This site poses a mixed chemical problem: aromatic side chains and backbone hydrogen-bonding groups lie close to several acidic residues. A binder has to cover the oily surface while leaving the polar groups with partners or access to water. The target is a bacterial integron gene cassette protein, and the binder is a nanobody. All structures and binding effects here are inferred by computation, not observed.

Target sequence: MGMDEPRETIPEEPQGDNPEESSWQFDFSFSESVSWDDLNFKITFVEPVSDELKAEIESVVTKWATNGVDNGYGGKMHSWEIDEKAWKKKNTTFSFWADMGSSNDEKALEVIFQELDKTGKVKGVRLS

Starting nanobody: EVQLVESGGGLVQAGGSLRLSCVASGITFSSDLLAWYRQPPGNERDWVATILGGHTSYADSVKGRFTVSRDNAKNTLYLQMNSLEPEDTATYYCWDASNNIWGQGTLVTVSS

This is the structural model for those sequences.
């Protein structure tokens, strides 16, 4: 799948300005209103999450957010928090929030989505 | 203030196709995060498709039938809708998520 080769010039790939289906294996969506200074992430997994994957997911979020506060993604995040009850529905969902501050939303989201995709276990991400 | 203007809606028979356009007026689109939503008559607004940095995502109900794309040179977001069904009847809105700005909507009516 995705065997199409990159093309040069005016993106002459099969999709032009519309690239092939996303390389991420999960779906992502937004509620109809987004507050970038109070953004909630809900990650849904394909199956109940092992203790090892829990630690991995929490590390991904912590590293991403710490980098966003310290170095930024085209601008800096202000704050973030993983709730005490972040894991719900028999360990099939994980939630946290962030104040994205002045960060560039595309850059920030691409970073964390790429890391989530590497786990191979994410079914979807909802932002609200 | 940015204004987004959708066009391309209309009456179409089931099985037909339409292409919607969304053009930013007054400034260039933010480059990053754009989406299509729809509001069926008498119902809540539902997410349809998103484009984020070359990545796309679709609601299950439209996968394989709808394609979101953008043309940066024309400052335009598109939604190609194929194999339309009466359940696709709705007012379609484009959304610039980065600026949290909505268009006024364009009505699509799919007749059986």
């Amino acid at each position: 799948m995705g065997m199409d080769e990159p093309r040069e010039t005016i993106p002459e790939e099969p999709q032009g300005d519309n690239p092939e289906e996303s390389s991420w294996q999960f779906d992502f969506s937004f509620s109809e209103s987004v507050s970038w200074d109070d953004l909630n992430f809900k990650i849904t997994f394909v199956e109940p999450v092992s203790d090892e994957l829990k630690a991995e997911i929490e590390s991904v979020v912590t590293k991403w957010a710490t980098n966003g506060v310290d170095n930024g993604y085209g601008g800096k995040m202000h704050s973030w928090e993983i709730d005490e009850k972040a894991w719900k529905k028999k360990n099939t969902t994980f939630s946290f929030w962030a104040d994205m501050g002045s960060s560039n939303d595309e850059k920030a989201l691409e970073v964390i989505f790429q890391e989530l995709d590497k786990t191979g276990k994410v079914k979807g991400v909802r932002l609200s | 203030e940015v204004q987004l203007v959708e066009s391309g809606g209309g009456l179409v028979q089931a099985g037909g196709s339409l292409r919607l356009s969304c053009v930013a007026s007054g400034i260039t689109f933010s480059s990053d995060l754009l989406a299509w939503y729809r509001q069926p008559p008498g119902n809540e607004r539902d997410w349809v498709a998103t484009i984020l940095g070359g990545h796309t995502s679709y609601a299950d109900s439209v996968k394989g039938r709808f394609t979101v794309s953008r043309d940066n040179a024309k400052n335009t977001l598109y939604l190609q809708m194929n194999s339309l069904e009466p359940e696709d009847t709705a007012t379609y809105y484009c959304w610039d998520a980065s600026n949290n700005i909505w268009g006024q909507g364009t009505l699509v009516t799919v007749s059986s």

Numbering runs sequentially along each chain, without an antibody scheme. Every swap is in the binder, and each candidate is built on the running best and compared with it.

## Candidate 1: positions 51 and 98

Ile51→Val with Ser98→Tyr is predicted to leave binding about the same. Position 51, in CDR2, has no consistent contact either way. In CDR3, Ser98 hydrogen-bonds to target Asp105, whereas tyrosine rests against that residue and bonds through its backbone to target Trp36. Binder Ala97 gains contact with target Phe30, but binder Gly53 loses its bond to target Glu106. These changes may cancel, and the starting design remains the running best.

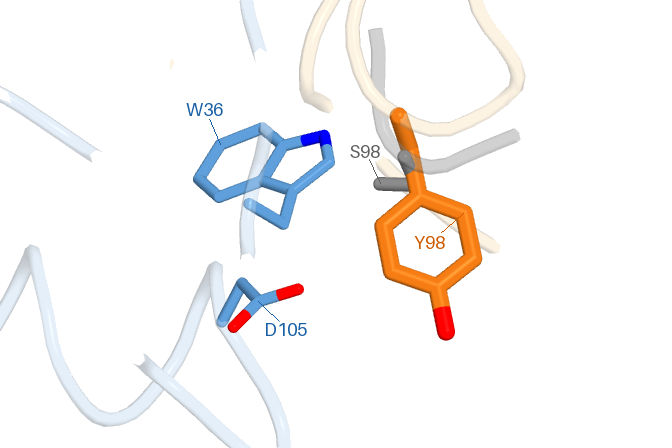
Ser98→Tyr beside target Trp36 and Asp105, with the old side chain gray, the new one orange and target residues blue. Each close-up shows one of several predicted models, with close polar atoms joined by dashes; only those that persist from model to model count as bonds in the text.

## Candidate 2: positions 54 and 97

Once Gly54→Asp and Ala97→Leu are introduced, the nanobody becomes a tighter binder in the model. Position 54 only grazes the target, at Glu20 before and Ser22 after. Leu97 keeps alanine's backbone bond to target Trp36 and also reaches target Phe30. Covering that ring is a plausible source of the gain, though neither swap is tested alone. Both carry forward.

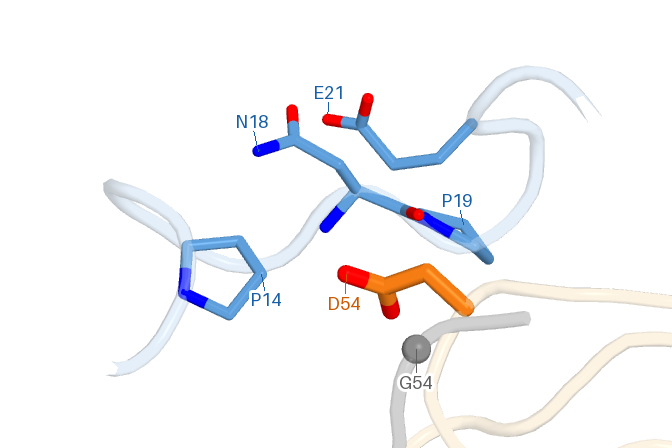
Gly54→Asp with target Pro14, Asn18, Pro19 and Glu21.

## Candidate 3: positions 57 and 97

In the Ser57→Gly, Leu97→Tyr variant, predicted binding is far weaker than in the running best. No reliable complex emerges, so we know only what was replaced. Ser57 lies against target Asp27 and Phe28, bonding to the latter's backbone, and Leu97 covers target Phe30. Tyrosine may be too bulky there, but the effects cannot be separated. Both swaps are dropped.

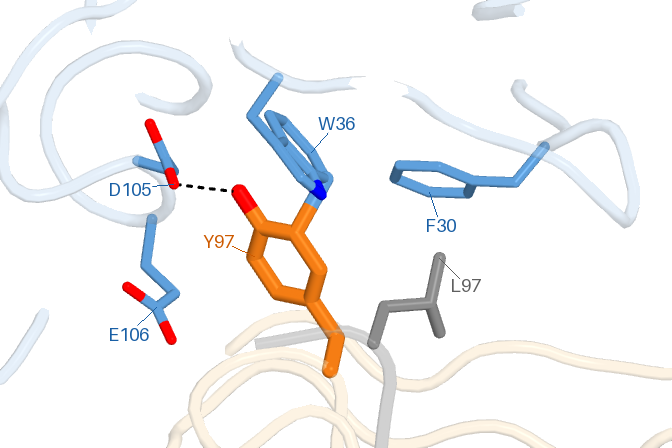
Leu97→Tyr with target Phe30, Trp36, Asp105 and Glu106.

## Candidate 4: positions 31, 54 and 58

The computed outcome of Ser31→Phe, Asp54→Glu and Tyr58→Trp is no real change in binding. All three sit at the margins. In CDR1, position 31 gives up a faint contact with target Glu106; position 54 brushes target Glu110 instead of Ser22; and either ring at 58 just reaches target Asp27. Binder Asp32 now meets the like-charged target Glu106, and binder Gly53 loses its bond there. The running best stands.

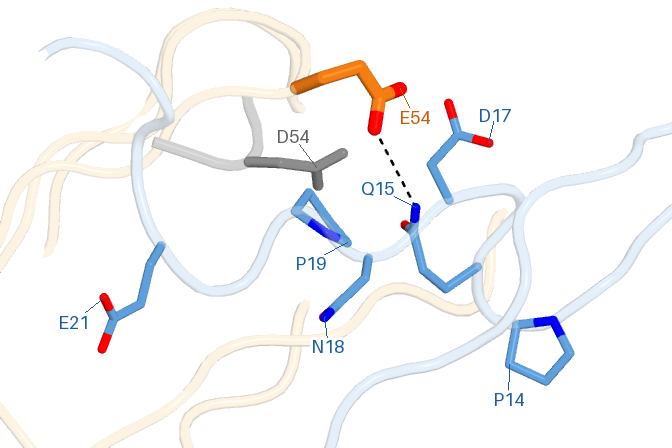
Asp54→Glu with target Asp17, Asn18, Pro19 and Glu21.

## Candidate 5: positions 52 and 58

Leu52→His with Tyr58→Val makes the nanobody bind far worse in the prediction, and no trustworthy pose is found. Leu52 nestles among target Trp24, Phe28, Glu106, Leu109, Glu110 and Phe113, while Tyr58 only skims target Asp27. A polar ring in leucine's largely oily niche is the likelier problem, although losing tyrosine may contribute. Neither swap is kept.

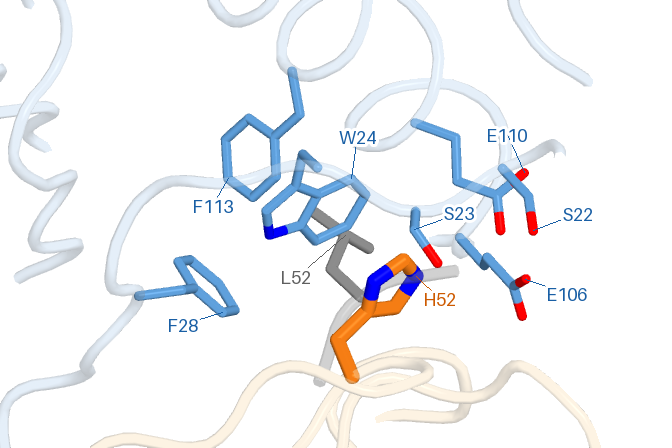
Leu52→His with target Trp24, Phe28, Glu106, Glu110 and Phe113.

## Candidate 6: positions 55 and 57

With His55→Tyr and Ser57→Ala, the nanobody is expected to be a much weaker binder. The model cannot place it with confidence. His55 bonds to the backbone of target Ser22 and leans on target Trp24, where a longer ring may not fit. Alanine also lacks the hydroxyl that Ser57 offers to the backbone of target Phe28. The pair is discarded.

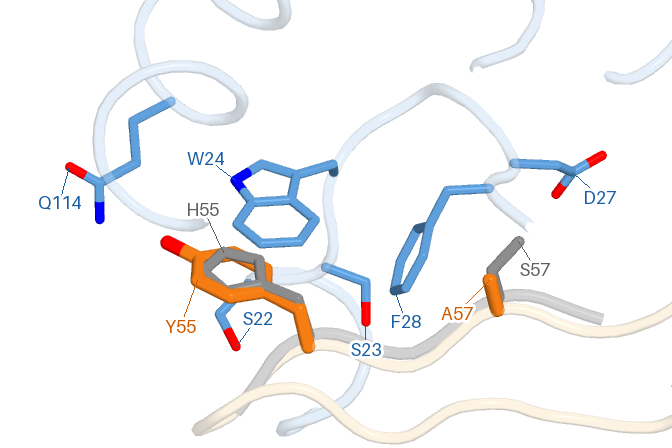
His55→Tyr and Ser57→Ala with target Ser22, Trp24, Asp27 and Phe28.

## Candidate 7: positions 52, 55 and 56

In the Leu52→Arg, His55→Ile, Thr56→Asn variant, modelled binding is far weaker, with no dependable pose. Arginine might seem suited to the nearby target Glu106 and Glu110, but it puts a charge where leucine meets aromatic rings. Isoleucine cannot reproduce histidine's hydrogen bond, and Thr56, which bonds to target Ser23, is replaced too. Any of these could matter, and none is retained.

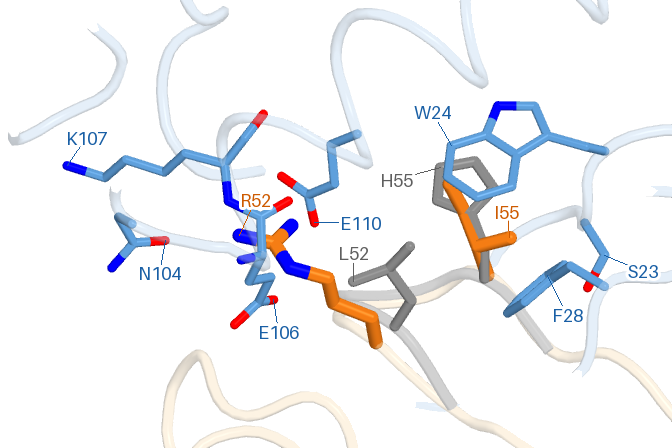
Leu52→Arg and His55→Ile, laid onto the earlier design's pose, with target Ser23, Trp24, Phe28, Glu106 and Glu110.

## Candidate 8: positions 52 and 55

The predicted outcome of Leu52→Phe and His55→Gln is a loss of binding. Phenylalanine touches the same target residues as leucine, while glutamine bonds to the backbone of target Trp24 instead of Ser22 and contacts target Ser23 and Phe28. The nanobody shifts, gaining a salt bridge from its Arg45 to target Glu32 and exchanging Gly53 for Ser31 as a partner of target Glu106. The contacts do not clearly explain the loss, though larger residues may fit less comfortably. The running best is unchanged.

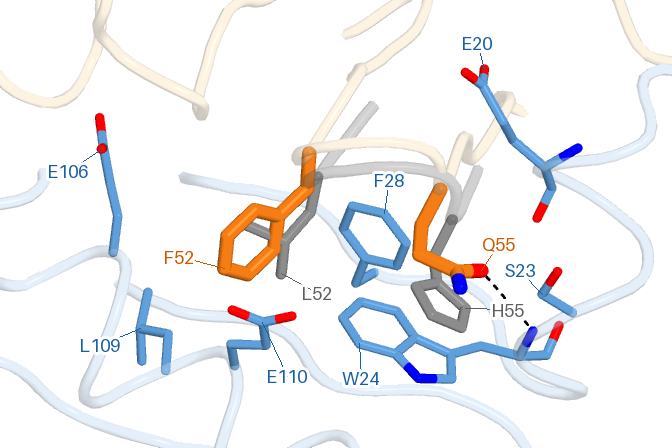
Leu52→Phe and His55→Gln with target Ser23, Trp24, Phe28, Glu106 and Leu109.

## Candidate 9: positions 34, 55 and 57

Together, Leu34→Met, His55→Asn and Ser57→Gly make the nanobody bind better in the model. Position 34 has no lasting contact before or after. Asn55 bonds to the backbone of target Trp24 instead of Ser22 and lies against target Trp24 and Phe28, while Gly57 gives up serine's hydrogen bond. Binder Ser31 gains a bond to target Glu106, though binder Gly53 and Leu97 lose their backbone bonds.

A compact amide and a glycine may let CDR2 settle more comfortably. Gly57 is evidently tolerated here, which points suspicion toward Tyr97 in candidate 3. All three swaps carry forward.

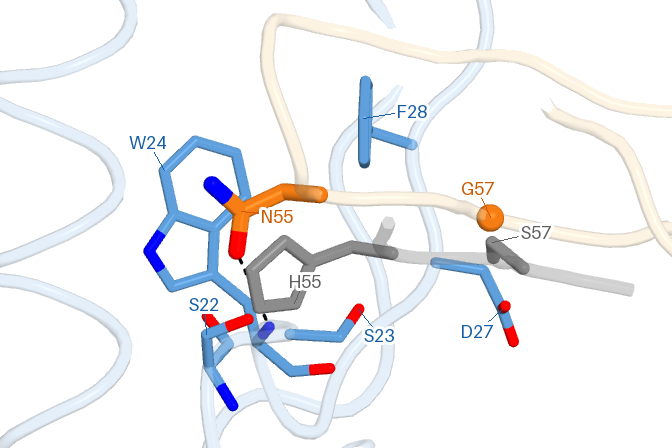
His55→Asn and Ser57→Gly with target Ser22, Trp24, Asp27 and Phe28.

## Candidate 10: positions 50 and 58

Once Thr50→Asn and Tyr58→Lys are introduced, the nanobody becomes a far weaker binder by prediction. Asn50 keeps threonine's contacts with target Phe28 and Phe30, but brings a more polar group to those rings. Tyr58 by now bonds through its backbone to target Asp27, whereas lysine hardly reaches it despite the opposite charge. The pose moves and binder Asn55 leaves target Phe28, suggesting a disturbed CDR2 fit. Both swaps are dropped.

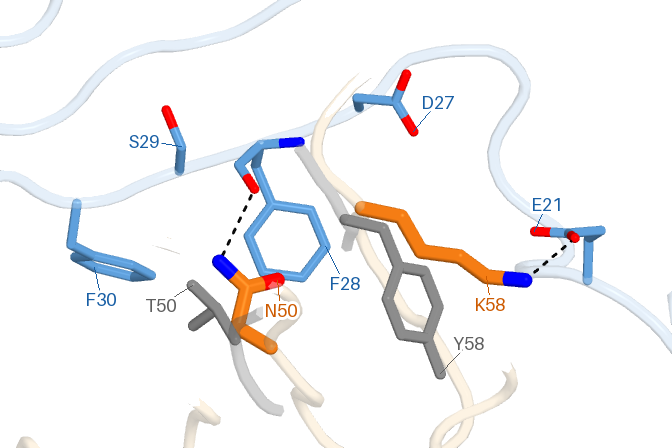
Thr50→Asn and Tyr58→Lys with target Asp27, Phe28, Ser29 and Phe30.

## Candidate 11: positions 30, 33 and 52

In the Ser30→Asp, Leu33→Ile, Leu52→Ile variant, computed binding is much weaker. Position 30, previously out of steady contact, brings an acid just within reach of target Glu106. Ile33 still covers target Phe30 and Trp36 but lacks leucine's backbone bond to target Glu106, and Ile52 trades target Glu110 for Phe30. In the shifted pose, binder Ser31 and Asp32 lose their bonds to target Glu106, and a new salt bridge to it from binder Arg70 does not rescue the design. Altered branching or charge repulsion could be responsible. Nothing carries forward.

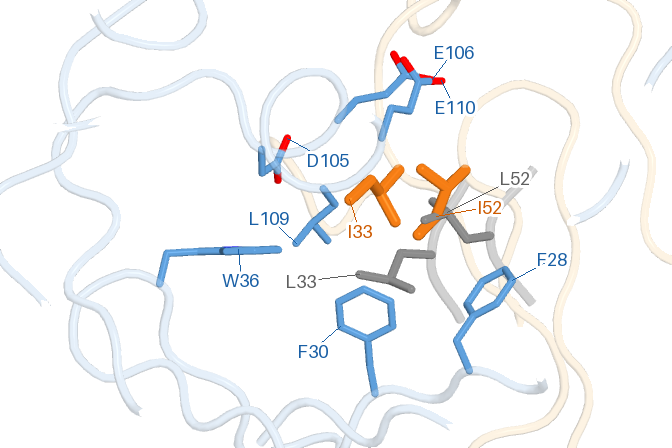
Leu52→Ile and Leu33→Ile with target Phe28, Phe30, Trp36, Glu106 and Glu110.

## Candidate 12: positions 30, 33 and 54

The modelled outcome of Ser30→Ile, Leu33→Ile and Asp54→Tyr is essentially unchanged binding. Ile30 makes no regular contact, and Tyr54 reaches target Asn18 and Pro19, where aspartate only grazed target Ser22 and Ser23. Ile33 keeps its packing, while binder residues 31 to 33 again lose their bonds to target Glu106. Since that is tolerated here, Ile52 or Asp30 more likely explains candidate 11. The running best stays.

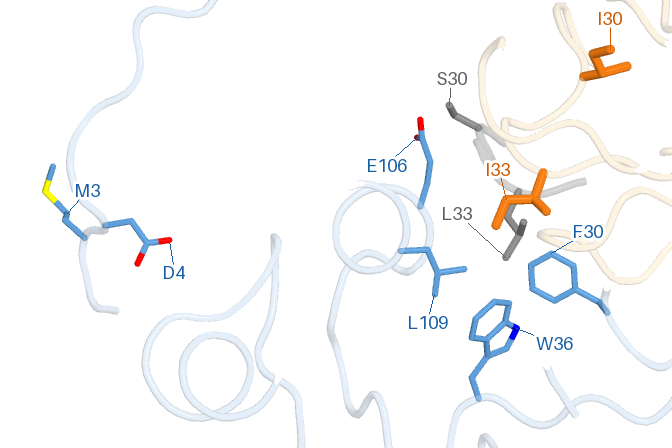
Leu33→Ile and Ser30→Ile with target Phe30, Trp36, Glu106 and Leu109.

## Candidate 13: positions 56 and 57

Thr56→Leu with Gly57→Phe is predicted to make the nanobody bind far worse. Leu56 exchanges threonine's backbone bond to target Ser23 for one to Ser22, and touches target Pro19. Where glycine made only light contact, Phe57 presses against target Ser22, Trp24 and Phe28. The pose shifts and binder Ser31 and Asp32 lose their bonds to target Glu106, so the added bulk may displace the rest of the interface. Neither swap is kept.

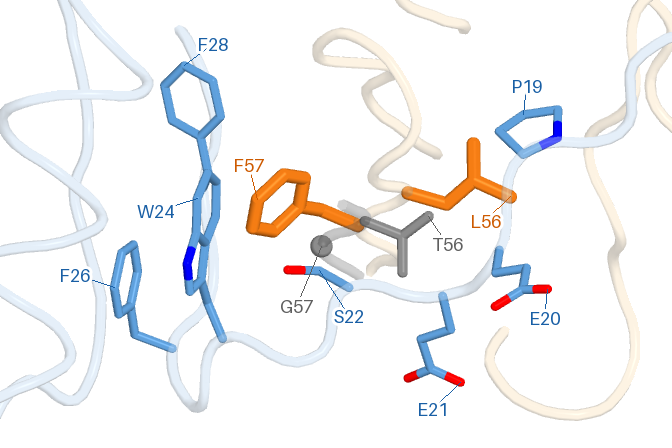
Thr56→Leu and Gly57→Phe with target Pro19, Ser22, Trp24 and Phe28.

## Candidate 14: positions 29 and 97

With Phe29→Ser and Leu97→Val, the nanobody becomes a tighter binder in the prediction. Binder position 29, in CDR1, has no consistent target contact in either form, and valine covers target Phe30 as leucine did. The contacts leave the gain unexplained; a snugger fit or a change in loop shape is possible. Both swaps join the running best.

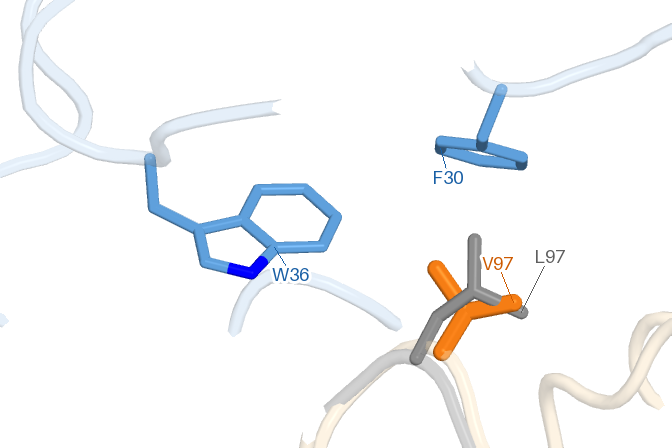
Leu97→Val with target Phe30 and Trp36.

## Candidate 15: positions 55 and 58

In the Asn55→Leu, Tyr58→His variant, binding is expected to be far weaker, and no credible pose appears. Leucine resembles asparagine in size but has no amide to bond to the backbone of target Trp24, which may leave that group unpaired. Replacing Tyr58, whose backbone bonds to target Asp27, could also contribute. The pair is discarded.

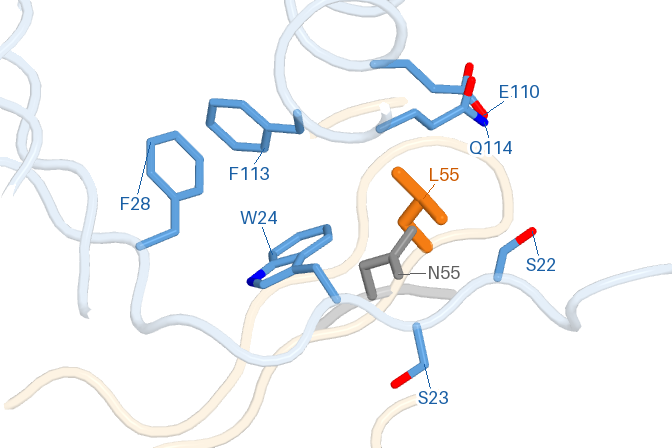
Asn55→Leu with target Ser22, Ser23, Trp24 and Phe28.

## Candidate 16: positions 56 and 57

The computed outcome of Thr56→Pro and Gly57→Phe is a large loss of binding. Proline, which has no backbone NH, touches target Glu21 and Ser22 and loses threonine's bond to Ser23. Phe57 contacts target Ser22, Trp24, Phe26, Asp27 and Phe28, far beyond glycine's reach, yet the pose moves and binder Asp32 and Leu33 lose contacts with target Glu106. Crowding again seems plausible, although Phe57 is never tried without a swap at 56. Both are dropped.

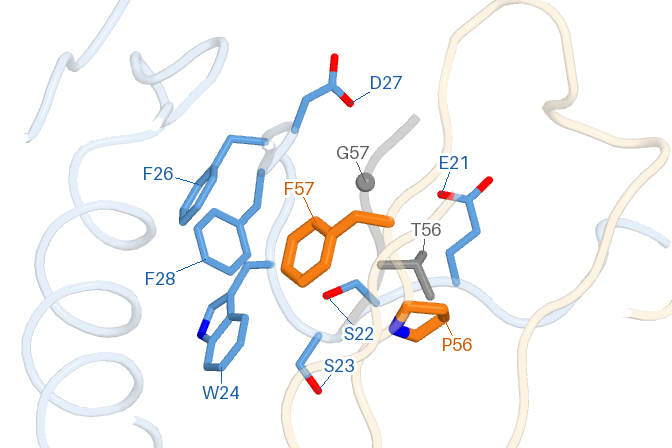
Gly57→Phe and Thr56→Pro with target Glu21, Ser22, Ser23, Trp24 and Phe28.

## What this target wants

Candidate 14 is the overall best, with a confidently modelled interface and far better predicted binding than the start. It carries Phe29→Ser, Leu34→Met, Gly54→Asp, His55→Asn, Ser57→Gly and Ala97→Val.

Final nanobody: EVQLVESGGGLVQAGGSLRLSCVASGITSSSDLMAWYRQPPGNERDWVATILGDNTGYADSVKGRFTVSRDNAKNTLYLQMNSLEPEDTATYYCWDVSNNIWGQGTLVTVSS

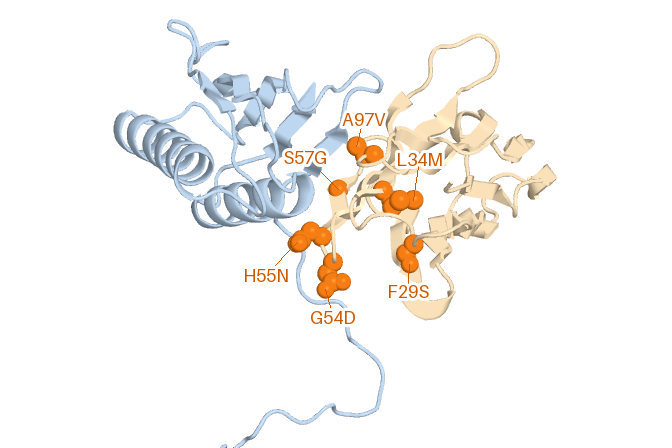
The final complex, with the target pale blue, the binder pale orange and side chains that differ from the start as orange spheres.

The predictions favor modestly sized side chains over the target's aromatic rings: binder Leu52 against Trp24 and Phe28, Thr50 against Phe28 and Phe30, and Leu33 and Val97 against Phe30. Along the target's backbone they favor a compact polar residue at binder position 55, Thr56 beside it and little bulk at 57. An aromatic residue seems preferred at binder position 58, while 54 accepts varied chemistry.

Binder Trp47 and Trp95 add packing, Tyr37 bonds to the backbone of target Phe30, and Arg45 and Lys63 form salt bridges with target Glu32 and Asp27; none of these is varied. Binder Ser31 and Ser98 hydrogen-bond to target Glu106, but both can be replaced with little predicted effect.

Because swaps always come in groups, the warnings are inferences. The predictions argue against replacing binder Leu52, putting purely oily or large side chains at 55, placing large rings at 57 or 97, and adding positive charge merely because the target is acidic.